The target is an FHA domain-containing protein from an unclassified Variovorax.

Target sequence: MKRSLLRLDEGLSRLIVFSGAHALLGRDGVCDVVVSDTSVSRQHACIEMPDDAPAAIRDLHSLNGVFVNERLVDERQALQHLDVLKIGKTRFRFFEVESYRDSDLMISSS

Starting nanobody, numbered sequentially along the chain: QVQLVESGGGLVQAGGSLRLSCAASGSTFSKNPFGWYRQAPGKERELVAAITTDGTIKYADSVKGRFTISRDNAKNTVYLQMNSLKPEDTAVYYCNFVLKVEKPNVTLIDDYWGKGTPVTVSS

The predicted pose of the binder on its target:
Amino acid sequence: MKRSLLRLDEGLSRLIVFSGAHALLGRDGVCDVVVSDTSVSRQHACIEMPDDAPAAIRDLHSLNGVFVNERLVDERQALQHLDVLKIGKTRFRFFEVESYRDSDLMISSS
Amino acid sequence: QVQLVESGGGLVQAGGSLRLSCAASGSTFSKNPFGWYRQAPGKERELVAAITTDGTIKYADSVKGRFTISRDNAKNTVYLQMNSLKPEDTAVYYCNFVLKVEKPNVTLIDDYWGKGTPVTVSS
């Protein structure tokens, strides 16, 4: 099972392909996914990706909260394929697929 | 902060030729994957030609033998030579640059697009 995020911004698409069991999202440079947006907390959220269970996003006591499909997350929310995540003003689409084809090298939703 | 600028589009009669250029700033094409895409009115954006990470060149079936993708590292510029143009080639052509950054828990794939250069092929 391969998991990724597509950052939803104009003019730039950033695909984040996960390879570990956890990924830290935030404004701080120590995060796995650094989001340079003042509305994002330094360590805002963590995505948990166990091998044998659904992925989930956890709010790390962020100032502005974590949203999944426009709904505020209460500590932790399981993720499904094509869910839209929001931290601060930044949005991502979550993907969970068995494998990528060669033709899927770039994912652009413009 | 990669920026891509396409040029070389325009109006041309069927059977004619055009050469599209894409100049990059902020990074180099020399070892990075690059592609040309096009989007006709009312259609989805489609791949035309690409140079993959391992240096393999790929073309859409509809353009094989007529289009040639190339790279000039000295000018940090990539090209799409389009010969034997057909009305069906009418589209806005976009260049695309992919930057891959590997980190311990994630791989970041940055996908940069130019603003596009229109090509119209009249019959």

All structures and outcomes here are computed predictions, and none has been tested by experiment.

Round 1 makes two CDR3 substitutions, Asn105Ser and Val106Gly, which are expected to reduce affinity sharply. Asn105 hydrogen-bonds to the target's Ser19, Gly20 and Asp32, while Val106 rests against Ile16, Phe18 and Asp32. The variant cannot be placed reliably on the target. Glycine removes a hydrophobic side chain and loosens the backbone, a plausible cause, though serine may contribute.

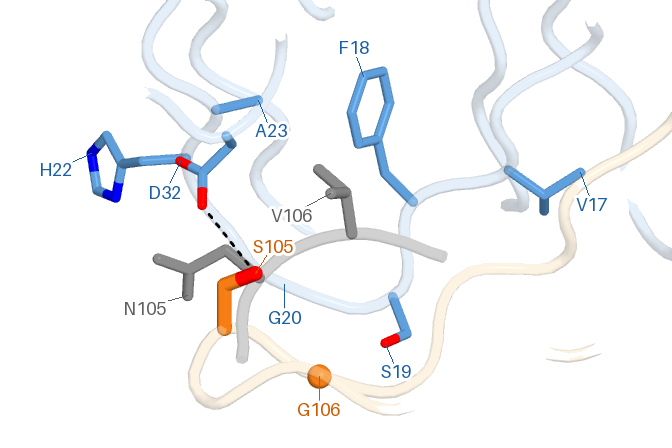
Asn105Ser and Val106Gly near the target's Phe18, Ser19 and Asp32, with old side chains gray, new ones orange and target residues blue. Dashes in these pictures mark polar contacts in a single prediction; the text counts only contacts that most of the models share.

In round 2, Asp111Thr in CDR3 is predicted to enhance affinity. The aspartate lies against the target's Met106, whereas the threonine makes a backbone hydrogen bond with Ser13, and the nanobody's Trp113 gains one with Gly11. Threonine favors extended strands, so it probably helps CDR3 pair with the target's strand. This variant becomes the parent sequence.

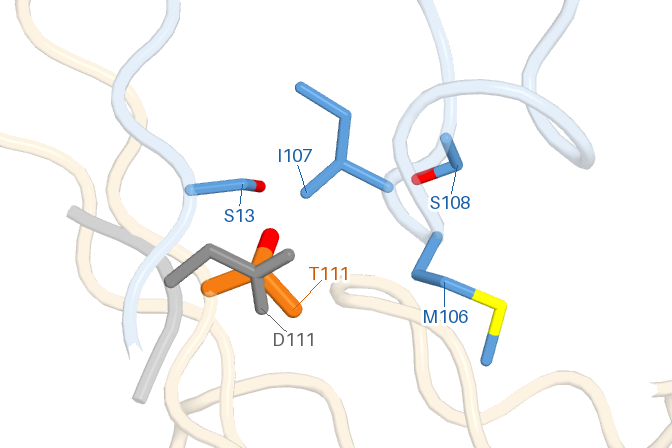
Asp111Thr beside the target's Ser13 and Met106.

Round 3 combines Lys58Leu in CDR2 with Tyr112Val in CDR3, and is predicted to bind worse. Neither residue at 58 makes lasting contact. Tyr112 covers the target's Leu12, which the smaller valine only grazes. That lost hydrophobic cover is the likelier cause, even though the nanobody's Ile109 picks up the target's Leu105.

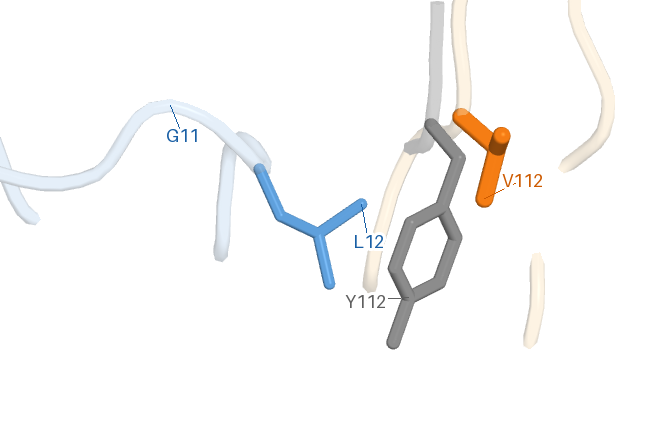
Tyr112Val beside the target's Gly11 and Leu12.

Round 4 tries Leu108Ile and Ile109Val in CDR3, with little change in predicted affinity. Position 108 shifts from the target's Ile16 to Arg14. Position 109 keeps its backbone bond to Leu15, but its side chain now meets the target's Leu105 instead. Contacts seem simply to be traded, and the parent sequence stays.

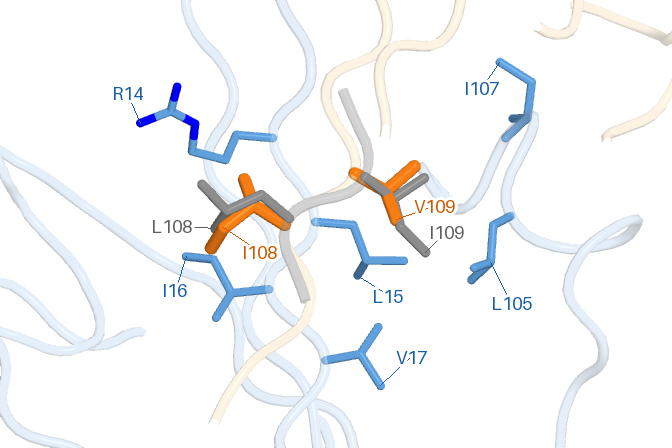
Leu108Ile and Ile109Val near the target's Arg14, Leu15, Ile16 and Leu105.

Asn105Arg, in round 5, is predicted to be harmless but brings no gain. The backbone bonds to the target's Ser19 persist, and a hydrogen bond to Asp32 gives way to one with the backbone of His22. This looks like an even exchange, and it is not kept.

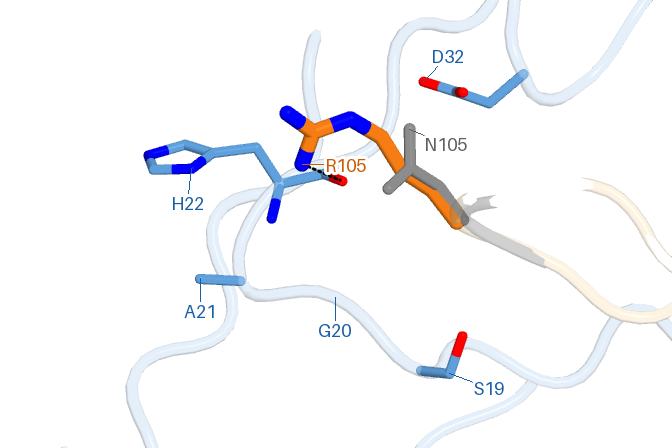
Asn105Arg near the target's Ser19, His22 and Asp32.

Round 6 introduces Val106Trp and Thr107Phe in CDR3, and the design is predicted to bind far worse. In the parent sequence, Val106 fits against the target's Ile16 and Phe18, and Thr107 pairs backbones with Val17. No dependable binding arrangement emerges for the variant. The large rings may crowd the strand pairing, but their effects cannot be separated.

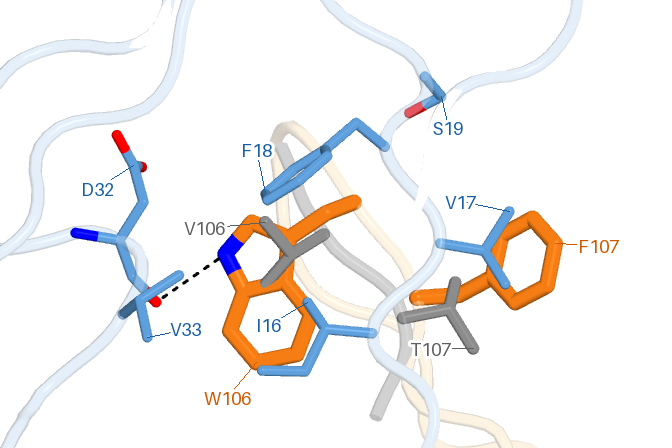
Val106Trp and Thr107Phe near the target's Ile16, Val17 and Phe18.

In round 7, Ala50Lys in CDR2 leaves expected affinity about the same. Alanine has no stable contact, while lysine forms a salt bridge with the target's Asp102, and the nanobody's Trp113 gains contact with the target's Met106. The cost of desolvating the charges may cancel the benefit. Alanine stays.

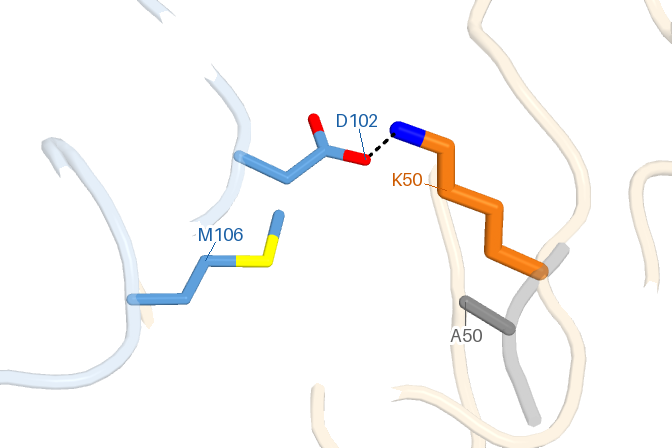
Ala50Lys near the target's Asp102 and Met106.

Round 8 tests Asn105Tyr, which is predicted to be neutral. Tyrosine keeps the backbone bonds to the target's Ser19 but loses contact with Asp32, as does the nanobody's Lys103. Those Asp32 contacts appear dispensable, and the parent sequence is unchanged.

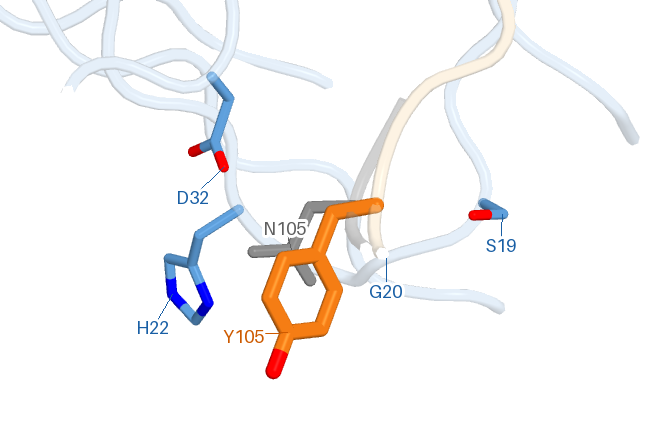
Asn105Tyr near the target's Ser19 and Asp32.

Thr52Leu in CDR2 and Ile109Val make up round 9, and together they are predicted to be harmful. Leucine reaches the target's Asp102, where threonine had no regular contact, and valine retains the contacts with Leu15. The nanobody's Trp113, however, loses its bond to Gly11. The end of the paired strand may be loosening, though either substitution could be responsible.

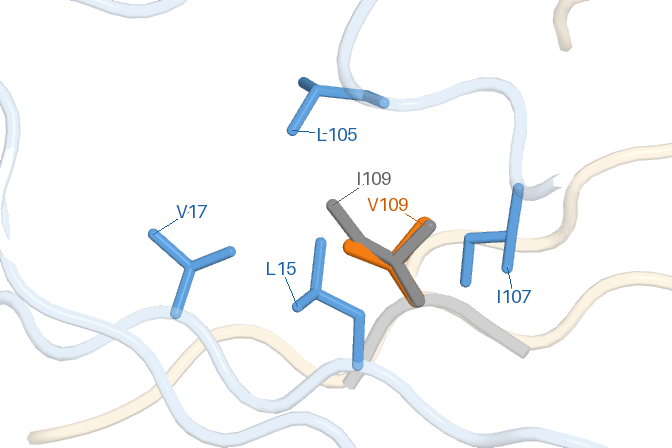
Ile109Val near the target's Leu15, Val17 and Leu105.

Round 10 pairs Gly35Ala in CDR1 with Val106Ile, and predicted binding is essentially unchanged. The new alanine just brushes the target's Ile107. Isoleucine meets the same Ile16, Phe18 and Asp32 as valine, while the nanobody's Lys103 loses its bond to Asp32. The site seems to accept a slightly larger branched residue, but the pair is not carried forward.

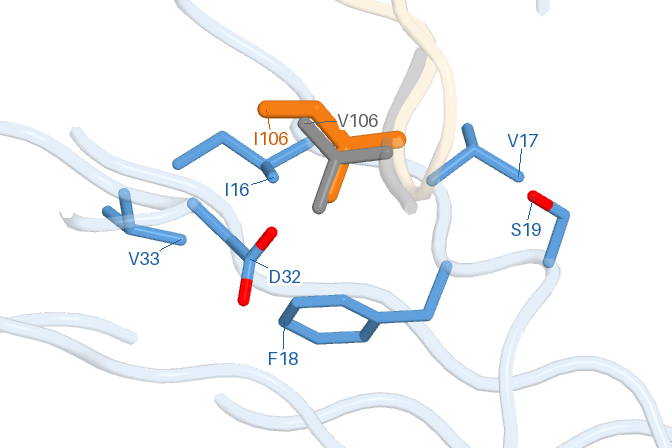
Val106Ile against the target's Ile16, Phe18 and Asp32.

In round 11, Asp110Trp in CDR3 is expected to reduce affinity. Aspartate touches the target's Leu12 and Arg14 and forms a salt bridge with the latter. Tryptophan only leans on Arg14, and the bond from the nanobody's Trp113 to Gly11 disappears. A bulky ring probably fits this spot poorly.

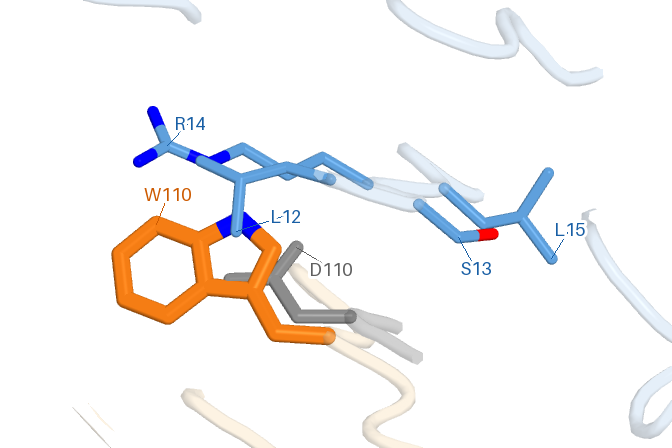
Asp110Trp near the target's Leu12 and Arg14.

Round 12 makes Ile109Leu, which is predicted to bind worse. Leucine keeps the contacts with the target's Leu15 and adds Leu105, but the nanobody's Asp110 loses Leu12 and its Trp113 loses Gly11. Unlike isoleucine and valine, leucine does not branch at the beta carbon, so it may support the strand less well.

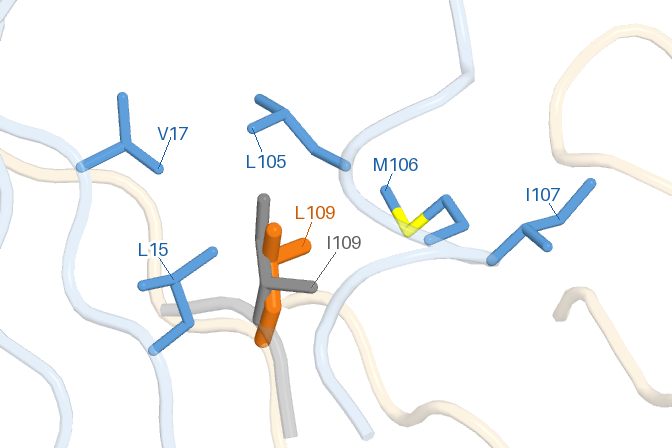
Ile109Leu near the target's Leu15 and Leu105.

With Pro33Arg in CDR1 and Asn105Arg, round 13 is expected to leave affinity much as it is. Arg33 reaches the target's Met106 and Ile107, which proline did not. Arg105 lies against His22 and forms a salt bridge with Asp32. The loss of the nanobody's Trp113 bond to Gly11 may offset these gains, and neither substitution is kept.

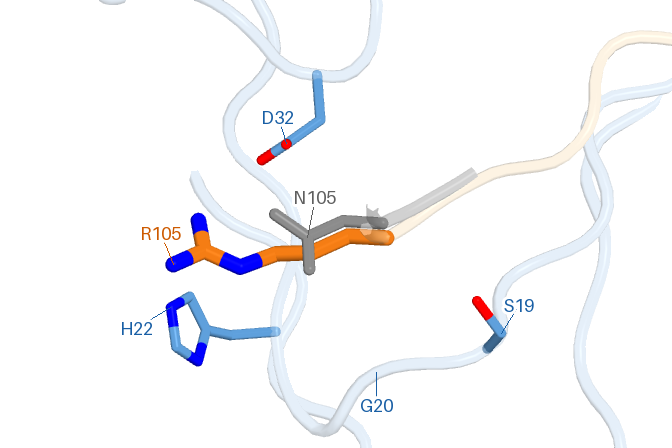
Asn105Arg beside the target's Ser19, His22 and Asp32.

Round 14's substitution, Asp110Glu, is predicted to be harmful. Glutamate preserves the salt bridge with the target's Arg14 but gives up contact with Leu12. Charge alone is apparently not enough, and the shorter side chain seems to fit better.

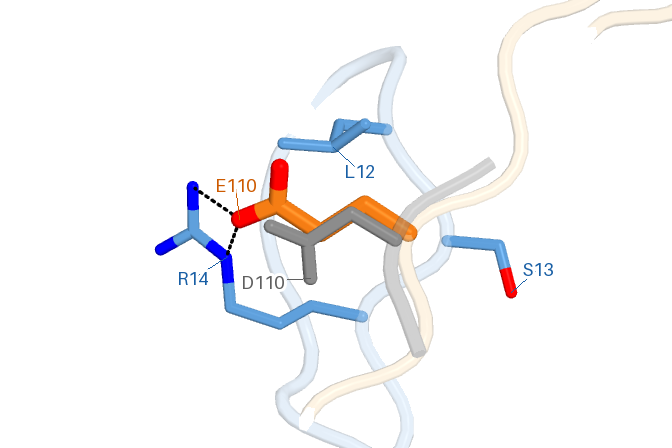
Asp110Glu near the target's Leu12 and Arg14.

Round 15 brings together Asn105Arg and Leu108Ile, and is expected to enhance affinity. Arginine keeps the backbone bonds to the target's Ser19, rests against His22 and turns the hydrogen bond with Asp32 into a salt bridge. Position 108 moves from Ile16 to Arg14, and isoleucine's branching may steady the strand. Arginine alone was neutral and isoleucine is untested alone, so the credit goes to the pair, which enters the parent sequence.

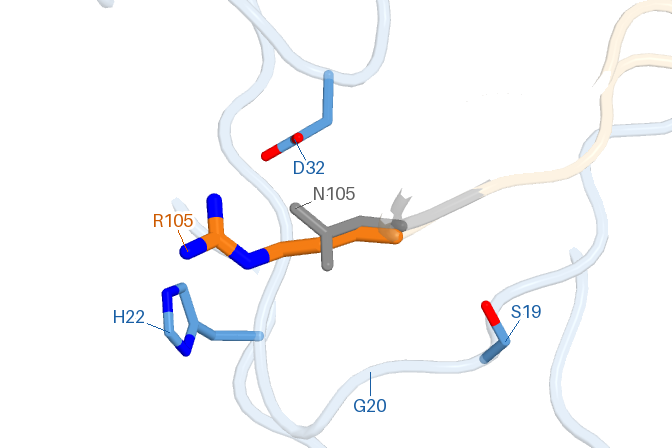
Asn105Arg with the target's Ser19, Gly20, His22 and Asp32.

In round 16, Gly35Ala and Asp110Asn are predicted to be harmless, without any benefit. Position 35 loses a faint contact with the target's Met106, and the nanobody's Ile108 gains Ile16. Asparagine gives up Arg14 and the salt bridge but still touches Leu12, suggesting that size matters more at 110 than negative charge. The parent sequence stands.

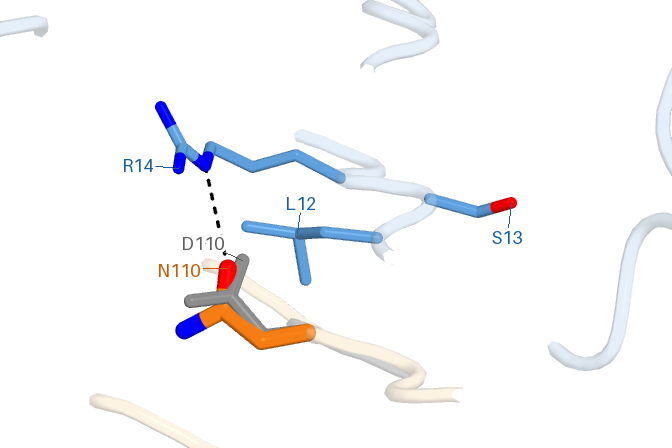
Asp110Asn near the target's Leu12 and Arg14.

Round 17 combines Arg105Lys and Asp110Arg, and is predicted to bind much worse. Lysine keeps the salt bridge with the target's Asp32 but loses His22. Arg110 loses Leu12 and puts a positive charge beside the target's Arg14, while the nanobody's Trp113 lets go of Gly11. Repulsion and excess length at 110 are the likeliest causes, though neither substitution is tested alone.

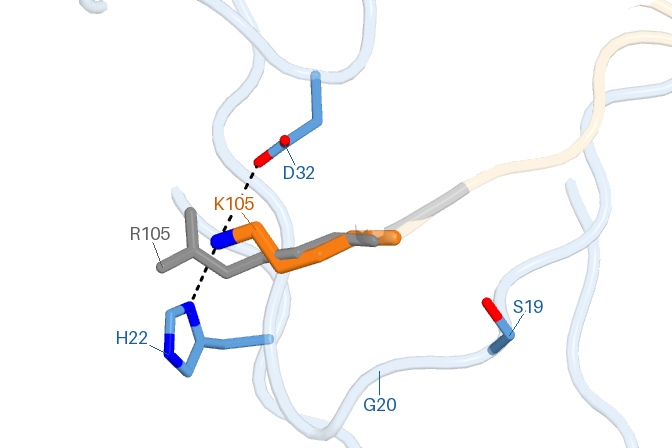
Arg105Lys near the target's Ser19, His22 and Asp32.

Asn96Asp, at the base of CDR3 in round 18, has no clear effect on predicted affinity. Asparagine only skims the target's Met106, and aspartate makes no lasting contact. There seems little to lose here, and asparagine stays.

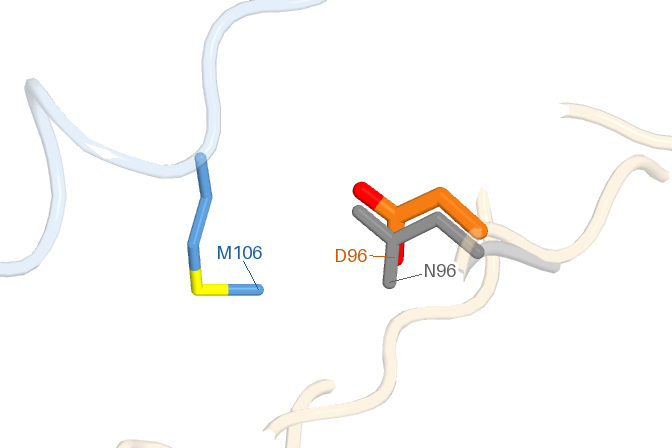
Asn96Asp near the target's Met106.

Round 19 joins Asn32Ala in CDR1 with Val106Ile, and the pair is predicted to be helpful. The nanobody's position 32 has no stable target contact either way. Isoleucine keeps valine's partners, the target's Ile16, Phe18 and Asp32, and the nanobody's Lys103 loses its bond to Asp32. The contacts do not explain the gain, and Val106Ile was neutral alongside Gly35Ala, so neither substitution earns sole credit. Both are kept.

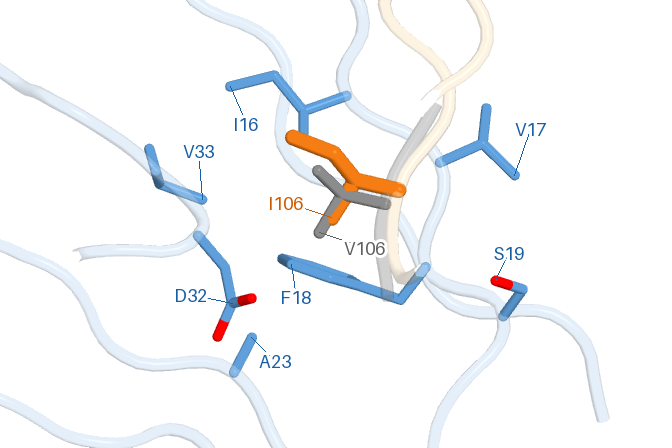
Val106Ile beside the target's Ile16, Phe18 and Asp32.

The best design overall carries Asn32Ala, Asn105Arg, Val106Ile, Leu108Ile and Asp111Thr. It is predicted to bind far better than the starting nanobody, although confidence in the modelled interface is only moderate.

Final sequence: QVQLVESGGGLVQAGGSLRLSCAASGSTFSKAPFGWYRQAPGKERELVAAITTDGTIKYADSVKGRFTISRDNAKNTVYLQMNSLKPEDTAVYYCNFVLKVEKPRITIIDTYWGKGTPVTVSS

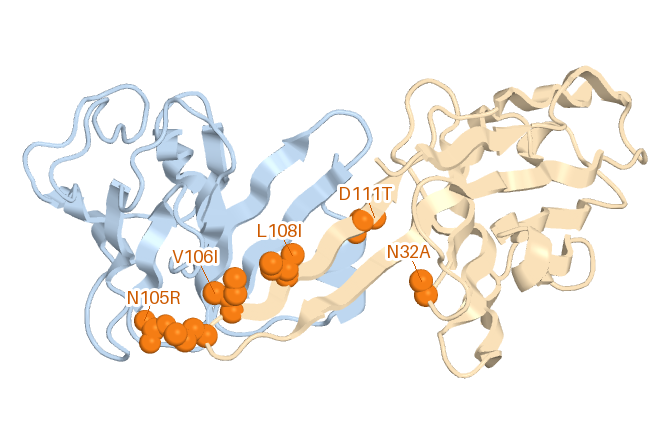
The final complex, with the target pale blue, the nanobody pale orange and side chains that differ from the start as orange spheres.

The predictions favor a binder whose CDR3 runs as an extended strand along the target. Nanobody positions 105, 107, 109, 111 and 113 make backbone hydrogen bonds with the target's Ser19, Val17, Leu15, Ser13 and Gly11, respectively. Beta-branched side chains suit this stretch: threonine at 107 and 111, and isoleucine at 108 and 109. Position 106 wants a medium hydrophobic residue against the target's Ile16 and Phe18, and tyrosine at 112 covers Leu12. At 110, a short aspartate or asparagine keeps contact with Leu12. Position 105 is more tolerant, with arginine reaching the target's His22 and Asp32 and favored alongside Ile108.

The predictions argue against long, bulky or positive residues at 110, and against leucine at 109. Glycine at 106, large aromatics at 106 and 107, and valine at 112 are also suspect, though each is seen only in a pair. Added contacts from CDR1 or CDR2 bring no predicted gain, while losing the bond from the nanobody's Trp113 to the target's Gly11 usually accompanies weaker predicted binding.